The surface this antibody Fv covers is mostly helical and rich in lysine and arginine, with a short loop running through it and an acidic patch alongside. It belongs to a bacterial helix-turn-helix protein.

Target: MAEDIRKLFGKNLRKIRGAQKISQEELAFRCGLHRTYVSSVERGERNISLENIQKLAEALEVSMKDLIPEE

Starting binder: VH: QVQLQETGGGLVQPGGSMKISCVTSGFTSKVKIRSWVRQSPGKGLEWVAEIRTSQGEITTYYAPSVKGRFTVSRDDSQNMVYLQMNNLRAEDTGIYYCAQNILPKTFWDYWGQGTTVTVSS VL: DIVLTQTPLTLPVSPGQRATISCRASQSLTKDDYIYLNWYQQKPGQPPKLLVHAASDLGSGVPARFSGSGSGTDFTLTIHPVEPEDFATYYCQQDGSSPITFGGGTKLEIK

This is the structural model for those sequences.
Amino acid sequence: MAEDIRKLFGKNLRKIRGAQKISQEELAFRCGLHRTYVSSVERGERNISLENIQKLAEALEVSMKDLIPEE
Amino acid sequence: QVQLQETGGGLVQPGGSMKISCVTSGFTSKVKIRSWVRQSPGKGLEWVAEIRTSQGEITTYYAPSVKGRFTVSRDDSQNMVYLQMNNLRAEDTGIYYCAQNILPKTFWDYWGQGTTVTVSS
Amino acid sequence: DIVLTQTPLTLPVSPGQRATISCRASQSLTKDDYIYLNWYQQKPGQPPKLLVHAASDLGSGVPARFSGSGSGTDFTLTIHPVEPEDFATYYCQQDGSSPITFGGGTKLEIK
């Protein structure tokens, strides 16, 4: 399956965030990122950096590999 | 293989108190949300209480029907969740399930087999 | 409180056919692009089992004959084809607003 990796990441991020009942604004606040950046990452519109993946993982209390799409 | 098991149910008189427990076995260190849900023939499934842990902070939520009478708590060293039920009423009768989701790799919702609480004179 | 109204209350269907169960919420279940609508299956004497979360995402190990759809306030669970083990009660549930609430259930019965 050749789905865009940015879209796969964004869907996975949204699932982990939503399952914890954390808003995009709260996640952004925890990371020092803008809410619109978080929303665009979840929509697959950004090629997220490793540093931002680390910030998201810390804020969600998961590992960076938990945010990486399967495989 | 995550398993949840409720214990502590039984018969209690109206106005009485009871504490029920839920232990989790298996890989559960990432669980952030744990809930109590009850079921009765007249009401179906009814959410009772929830405990969340986020950023080192613990937050609890209660259904209006139990707020002020029930207290949910957790002991992470034993993987336990508790529900202290005070001033019990007949309408509190039902099967009490504990439920939780497992993160990060799953969006499973795990449920125990339930423990029966009967409030009757 | 968000009210979830399921229809029908009882759904007679034969194995091999399509079953469609509706859940209507009294207000939108979407917050920050996440849809807080789940579907559960419950057989007699058993706890509920998650089938669908986030309106359309199948739970682990759930067969592909189950599908969820919908957004906003209108949601559907579809089973196609219905298998003998699918006769059970199905509940929708929202977990985006406190208190968490369930639909009244839909009992899928052999026709």
């Amino acid at each position: 399956m050749a789905e865009d990796i940015r879209k796969l990441f964004g869907k996975n991020l949204r699932k982990i965030r939503g399952a914890q009942k954390i808003s995009q604004e709260e996640l952004a606040f925890r990371c020092g990122l803008h809410r619109t950046y978080v929303s665009s990452v979840e929509r697959g519109e950004r090629n997220i950096s490793l540093e931002n993946i680390q910030k998201l993982a810390e804020a969600l209390e998961v590992s960076m590999k938990d945010l990486i799409p399967e495989e | 293989q995550v398993q949840l098991q409720e214990t502590g149910g039984g018969l209690v008189q109206p106005g009485g108190s009871m504490k029920i427990s839920c232990v989790t076995s298996g890989f559960t260190s990432k669980v952030k949300i744990r809930s109590w849900v009850r079921q009765s023939p007249g009401k179906g499934l009814e959410w009772v209480a929830e405990i969340r842990t986020s950023q080192g902070e613990i937050t609890t939520y209660y259904a209006p029907s139990v707020k002020g009478r029930f207290t949910v708590s957790r002991d992470d060293s034993q993987n336990m969740v508790y529900l202290q039920m005070n001033n019990l009423r007949a309408e509190d009768t039902g099967i009490y399930y504990c439920a939780q989701n497992i993160l990060p790799k799953t969006f499973w919702d795990y449920w125990g087999q339930g423990t029966t609480v009967t409030v009757s004179s | 409180d968000i009210v979830l109204t399921q229809t029908p209350l009882t759904l007679p269907v034969s194995p091999g056919q399509r079953a469609t169960i509706s859940c209507r919420a009294s207000q939108s279940l979407t917050k920050d692009d996440y849809i807080y609508l789940n579907w559960y299956q419950q057989k007699p004497g058993q706890p509920p089992k998650l089938l669908v979360h986030a309106a359309s995402d199948l739970g682990s190990g759930v067969p592909a004959r189950f599908s969820g759809s919908g957004s906003g306030t209108d949601f559907t669970l579809t089973i196609h084809p219905v298998e003998p083990e699918d006769f059970a009660t199905y509940y929708c549930q929202q977990d985006g607003s406190s208190p968490i609430t369930f639909g009244g259930g839909t009992k899928l019965e052999i026709k």

Numbering is sequential along each chain, with no antibody scheme. Each design modifies the baseline, meaning the best binder so far. All structures and effects on binding are computational predictions, not measurements.

## Design 1: Trading tyrosines

Light-chain Tyr34 rests on target Arg14 and Gly18, while light-chain Asp95 touches target Lys21 and makes a backbone hydrogen bond to it. Suppose light-chain p.Tyr34Ser/p.Asp95Tyr were present. Would the binder be poorer?

Result: Yes, it is predicted to be far poorer. No reliable pose emerges. Lost ring packing or crowding near target Lys21 could be responsible.

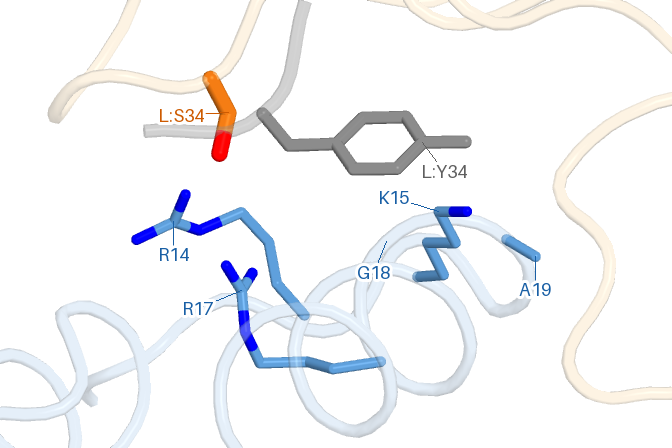
Light-chain p.Tyr34Ser overlaid on the baseline pose near target Arg14 and Gly18, with the old side chain gray, the new one orange and target residues blue. In every panel, a dashed line is a polar contact in that particular model; the text counts only contacts that most of the models share.

## Design 2: A methylene and a hydroxyl

Light-chain Asp32 forms a salt bridge with target Arg35 and hydrogen bonds with Arg17 and Gln24. Light-chain Tyr36 leans on target Lys21. Does light-chain p.Asp32Glu/p.Tyr36Phe bind more tightly or more loosely?

Result: More loosely, by prediction. The longer glutamate pairs with target Arg17 in place of Arg35, the phenylalanine only grazes the target, and heavy-chain Ile33 loses its contacts. Keeping the charge and the ring apparently does not preserve the fit.

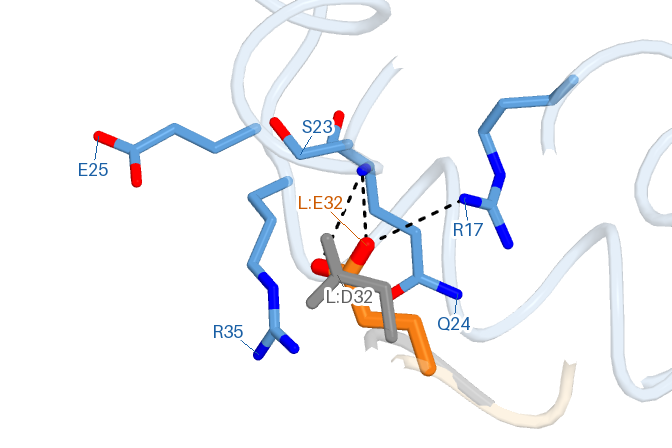
Light-chain p.Asp32Glu with target Arg17, Gln24 and Arg35.

## Design 3: Glycine out, glycine in

Heavy-chain Gly56 brushes target Glu61, and light-chain Asp57 forms a salt bridge with target Lys15. Relative to the baseline, is heavy-chain p.Gly56Arg with light-chain p.Asp57Gly tighter or looser?

Result: Much looser, as modelled. The binder's placement is uncertain, though removing the acid that pairs with target Lys15 is a plausible cost.

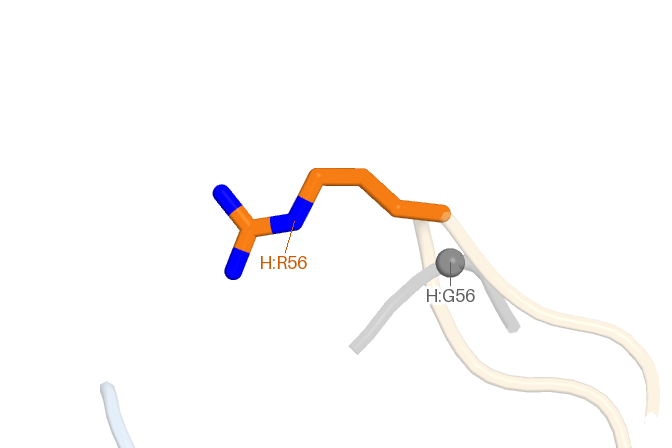
Heavy-chain p.Gly56Arg overlaid on the baseline pose.

## Design 4: Lysines and asparagines

Heavy-chain Lys30 skims target Glu61 and Val62, and heavy-chain Lys32 pairs with that glutamate. Light-chain Tyr34 and Asp57 meet target Arg14 and Lys15, respectively. Is heavy-chain p.Lys30His/p.Lys32Arg with light-chain p.Tyr34Asn/p.Asp57Asn likely to make the binder stickier?

Result: No, it is expected to be far less sticky. There is no dependable pose to inspect. The asparagines supply neither a ring nor a negative charge, which may matter against this basic helix.

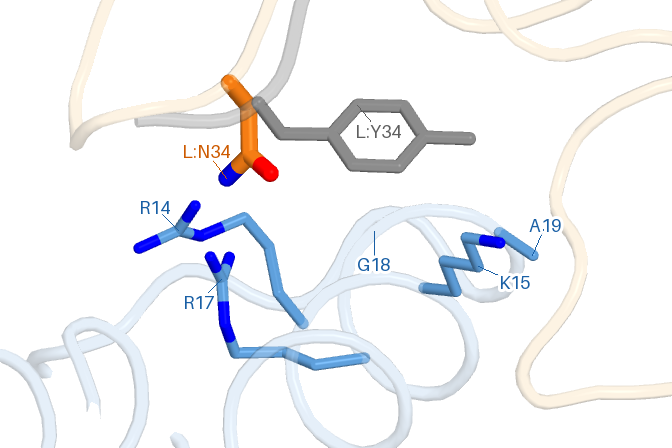
Light-chain p.Tyr34Asn on the baseline pose, beside target Arg14, Lys15 and Gly18.

## Design 5: Two light-chain aspartates

Light-chain Asp33 lies against target Arg14, and light-chain Asp95 against target Lys21. Does light-chain p.Asp33Ile/p.Asp95Ser improve binding, or is it a liability?

Result: It's a predicted liability. The isoleucine still touches target Arg14, and the serine keeps the backbone hydrogen bond to target Lys21. However, the pose shifts, and despite new contacts elsewhere, that lysine loses heavy-chain Glu50 and Ile33. Removing two acids may weaken attraction to this positive surface.

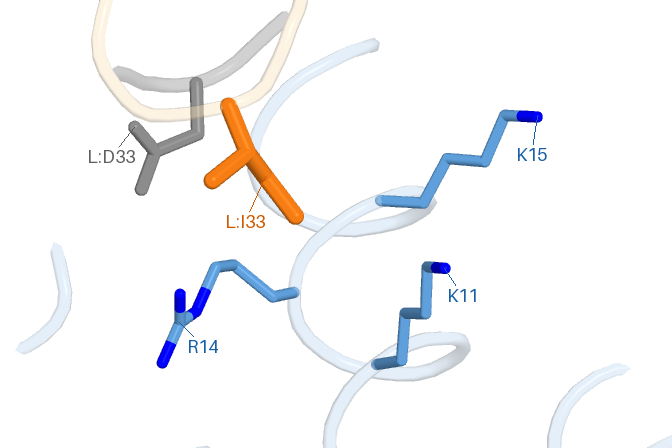
Light-chain p.Asp33Ile near target Lys11, Arg14 and Lys15, with the old binder overlaid on the new pose.

## Design 6: A glutamine and three other sites

Heavy-chain Gln55 touches target Arg30 and hydrogen-bonds to Ala59 and Glu61. Heavy-chain Trp108 and Asp109 and light-chain Gly59 have no stable target contact. Suppose heavy-chain p.Gln55Gly/p.Trp108Phe/p.Asp109Glu and light-chain p.Gly59Ala were present. Would binding suffer?

Result: Yes, predicted binding is far poorer, with no convincing pose. Glycine may sacrifice packing and loosen the loop, but the other substitutions could also disturb the antibody's shape.

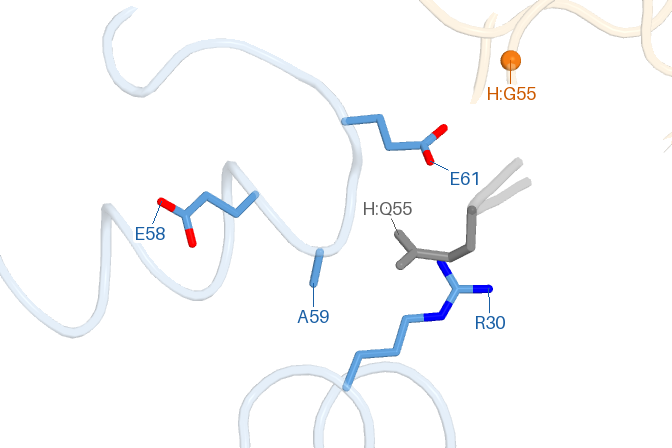
Heavy-chain p.Gln55Gly on the baseline pose, near target Arg30, Ala59 and Glu61.

## Design 7: Two serines

Heavy-chain Ser54 hydrogen-bonds to target Arg30, while light-chain Ser98 has no lasting target contact. Does heavy-chain p.Ser54His with light-chain p.Ser98Thr bind more tightly or more loosely?

Result: More tightly, by prediction, and both substitutions enter the baseline. The histidine packs against and hydrogen-bonds to target Arg30 and Glu61, and also bonds to the Ala59 backbone. The threonine gains no stable contact. A larger polar ring plausibly reaches more partners, although neither substitution is tested alone.

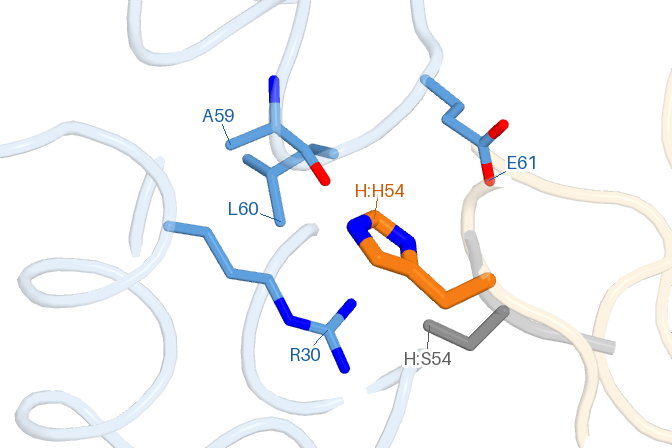
Heavy-chain p.Ser54His with target Arg30, Ala59 and Glu61.

## Design 8: An arginine and an aspartate

Heavy-chain Arg52 packs against target Lys21 despite their like charges. Light-chain Asp32 holds target Arg17, Gln24 and Arg35. Relative to the baseline, is heavy-chain p.Arg52Lys with light-chain p.Asp32Ala tighter or looser?

Result: Far looser, as computed. Neither new residue keeps a stable target contact, and heavy-chain Glu50 loses its salt bridge to target Lys21. Alanine cannot replace the acid's side-chain bonds, which probably contributes.

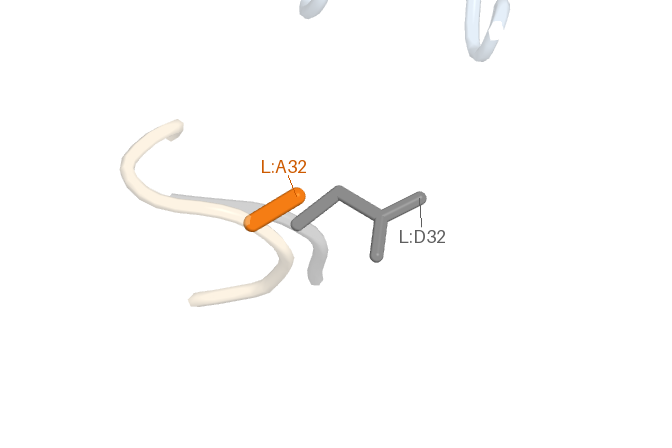
Light-chain p.Asp32Ala, with the old binder overlaid on the new pose.

## Design 9: Lysine out, lysine in

Heavy-chain Lys32 touches target Gln20 and pairs with Glu61. Light-chain Asp33 rests on target Arg14. Is heavy-chain p.Lys32Ile with light-chain p.Asp33Lys likely to make the binder stickier?

Result: No, it is predicted to be much less sticky. The isoleucine finds no steady partner, and light-chain Asp32 loses its hydrogen bond to target Gln24. The new lysine still meets target Arg14, so charge repulsion is a reasonable suspect.

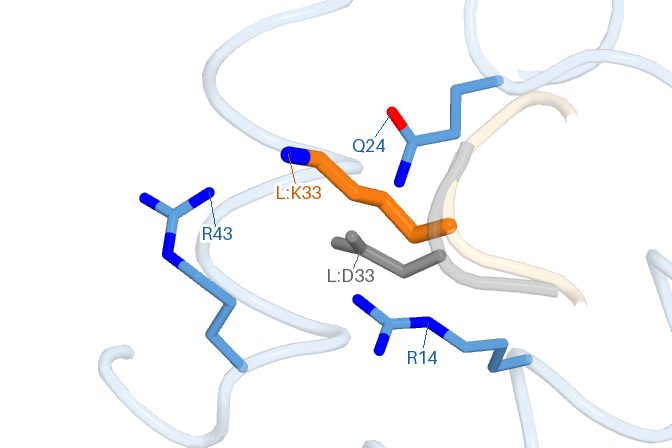
Light-chain p.Asp33Lys with target Arg14, Gln24 and Arg43.

## Design 10: Two heavy-chain lysines

Heavy-chain Arg52 lies against target Lys21, and heavy-chain Asn101 has no consistent target contact. Does heavy-chain p.Arg52Lys/p.Asn101Lys improve binding, or is it a liability?

Result: It's a large predicted liability. Heavy-chain Lys52 hydrogen-bonds to the target Gln20 backbone, while heavy-chain Lys101 just grazes target Ala19. Lost arginine packing or a long, charged side chain at the base of CDR-H3 might explain the decline.

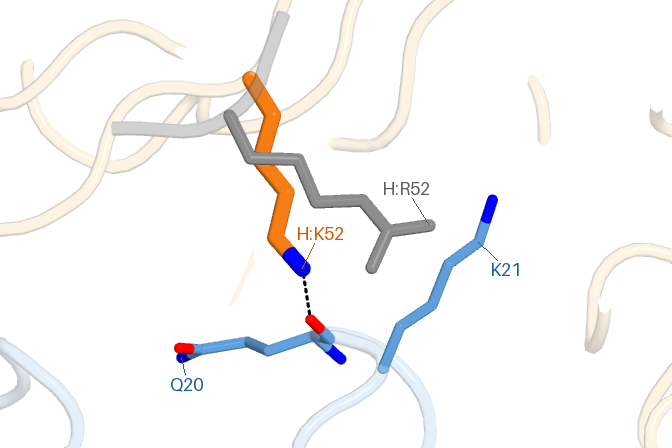
Heavy-chain p.Arg52Lys with target Gln20 and Lys21.

## Design 11: Redistributing charge

Heavy-chain Lys32 and Gln55 both engage target Glu61. Light-chain Asp33 touches target Arg14, while light-chain Thr30 has no regular target partner. Suppose heavy-chain p.Lys32Leu/p.Gln55Arg and light-chain p.Thr30Val/p.Asp33Gly were present. Would the binder be poorer?

Result: No, it is predicted to be better, and all four substitutions carry forward. The leucine keeps packing against target Gln20 but gives up the salt bridge. The arginine lies against target Glu61, where its charge may help. The glycine only brushes target Arg14, and the valine makes no stable contact. Individual contributions are unresolved, but heavy-chain Lys32 and light-chain Asp33 are evidently replaceable in this combination.

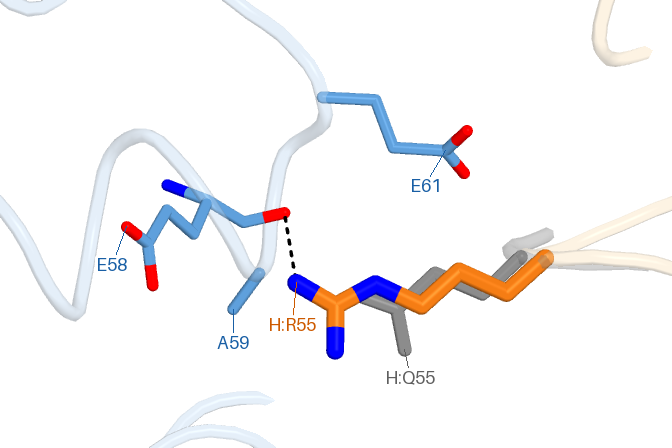
Heavy-chain p.Gln55Arg with target Glu58, Ala59 and Glu61.

## Design 12: A more hydrophobic light chain

Light-chain Gly33 skims target Arg14, and light-chain Tyr34 covers target Arg14, Lys15 and Gly18. Light-chain Asp57 and Asp95 meet target Lys15 and Lys21, respectively. Does light-chain p.Gly33Ala/p.Tyr34Leu/p.Asp57Phe/p.Asp95Met bind more tightly or more loosely?

Result: Far more loosely, by prediction, and without a trustworthy pose. Nonpolar side chains are probably poor replacements for acids facing two lysines, and the tyrosine ring is gone too.

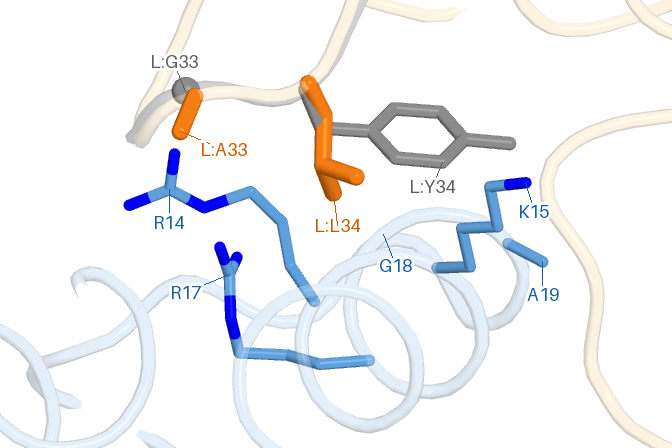
Light-chain p.Gly33Ala/p.Tyr34Leu on the baseline pose, near target Arg14, Lys15 and Gly18.

## Design 13: Smaller heavy-chain residues

Neither heavy-chain Arg34 nor heavy-chain Asn101 consistently touches the target. Relative to the baseline, is heavy-chain p.Arg34Ala/p.Asn101Gly tighter or looser?

Result: Tighter, as modelled, so both join the baseline. The new residues also lack stable target contacts, but heavy-chain Pro104 gains a backbone hydrogen bond to target Gln20, and heavy-chain Lys105 now rests on target Ile16. Smaller side chains may give CDR-H3 room to settle against the helix.

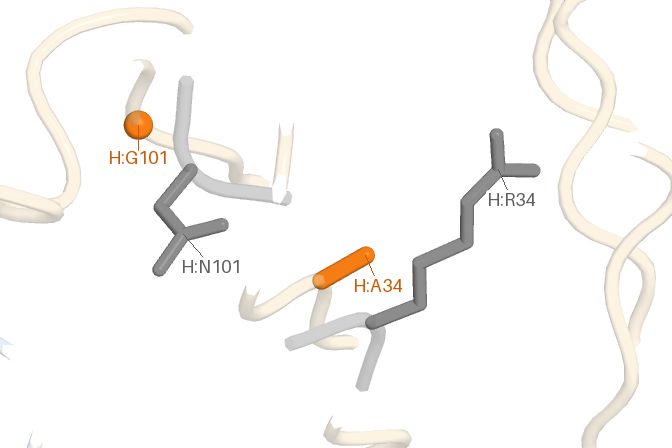
A close-up of heavy-chain p.Arg34Ala/p.Asn101Gly.

## Design 14: A longer acid and a larger ring

Light-chain Asp32 still pairs with target Arg35, while light-chain Tyr36 now touches target Gly18 and hydrogen-bonds to its backbone. Is light-chain p.Asp32Glu/p.Tyr36Trp likely to make the binder stickier?

Result: No, it is expected to be far less sticky. Glutamate again switches the salt bridge to target Arg17. Tryptophan packs against target Gly18 and Lys21 without the hydrogen bond, and heavy-chain Pro104 loses its bond to target Gln20. Precise polar geometry seems to matter more here than bulk.

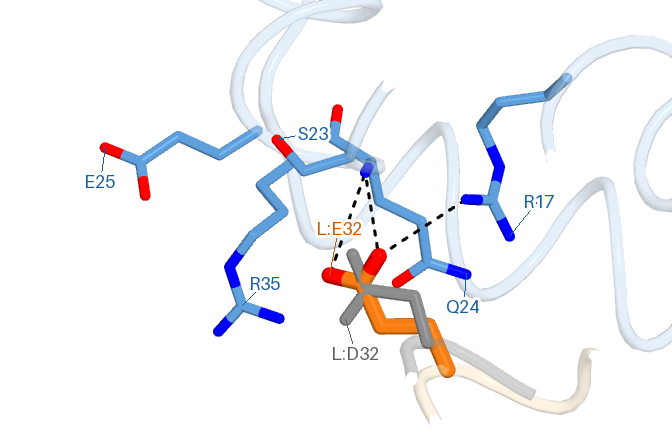
Light-chain p.Asp32Glu among target Arg17, Ser23, Gln24 and Arg35.

## Design 15: Two aromatic positions

Heavy-chain Phe107 lightly touches target Ala19, and light-chain Tyr34 lies over target Lys15 and Gly18. Does heavy-chain p.Phe107Ser with light-chain p.Tyr34Lys improve binding, or is it a liability?

Result: It's a severe predicted liability. The pose is unresolved, but removing two rings and placing a positive charge beside a basic helix could both hurt.

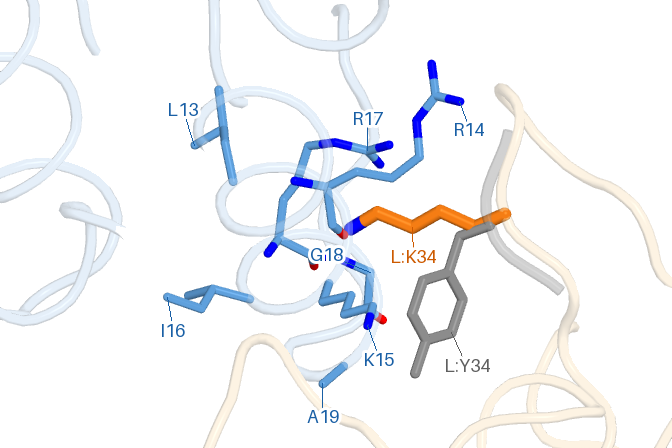
Light-chain p.Tyr34Lys on the baseline pose, near target Arg14, Lys15 and Gly18.

## What the target favors

Design 13 is the best overall, with predicted binding far better than the start. It carries heavy-chain p.Lys32Leu/p.Arg34Ala/p.Ser54His/p.Gln55Arg/p.Asn101Gly and light-chain p.Thr30Val/p.Asp33Gly/p.Ser98Thr.

Final binder: VH: QVQLQETGGGLVQPGGSMKISCVTSGFTSKVLIASWVRQSPGKGLEWVAEIRTHRGEITTYYAPSVKGRFTVSRDDSQNMVYLQMNNLRAEDTGIYYCAQGILPKTFWDYWGQGTTVTVSS VL: DIVLTQTPLTLPVSPGQRATISCRASQSLVKDGYIYLNWYQQKPGQPPKLLVHAASDLGSGVPARFSGSGSGTDFTLTIHPVEPEDFATYYCQQDGSTPITFGGGTKLEIK

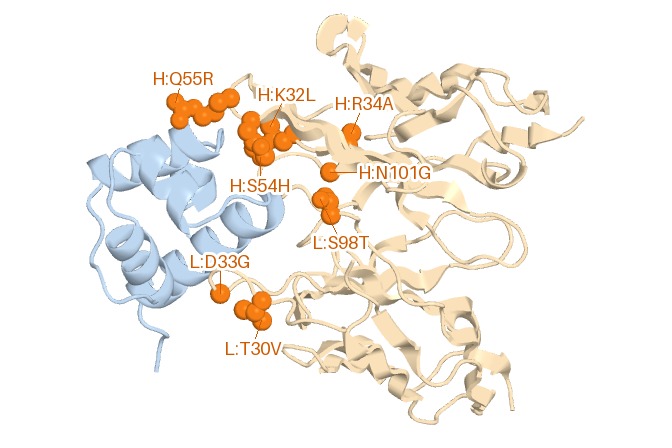
The final complex, with the target pale blue, the binder pale orange and side chains that differ from the start as orange spheres.

Because substitutions always come in groups, preferences at single positions are inferences. On the light chain, the predictions favor short acids facing the target's bases: Asp32 for target Arg35, Asp57 for target Lys15 and Asp95 for target Lys21. They also favor light-chain Tyr34 and Tyr36 over target Gly18, where the absence of a side chain leaves room for rings.

On the heavy chain, they favor keeping nonpolar Ile33, acidic Glu50 and long Arg52 around target Lys21. Larger polar residues suit heavy-chain positions 54 and 55: in the final pose, the histidine has moved to target Gln20 and Ile22, while the arginine covers target Arg30, Ala59 and Glu61. Small residues at heavy-chain 34 and 101 appear to help Pro104 and Lys105 of CDR-H3 engage the helix.

The predictions argue against adding positive charge near target Arg14 and Lys15, stripping the acids that face the target's lysines, lengthening light-chain Asp32, or replacing the two light-chain tyrosines at the interface.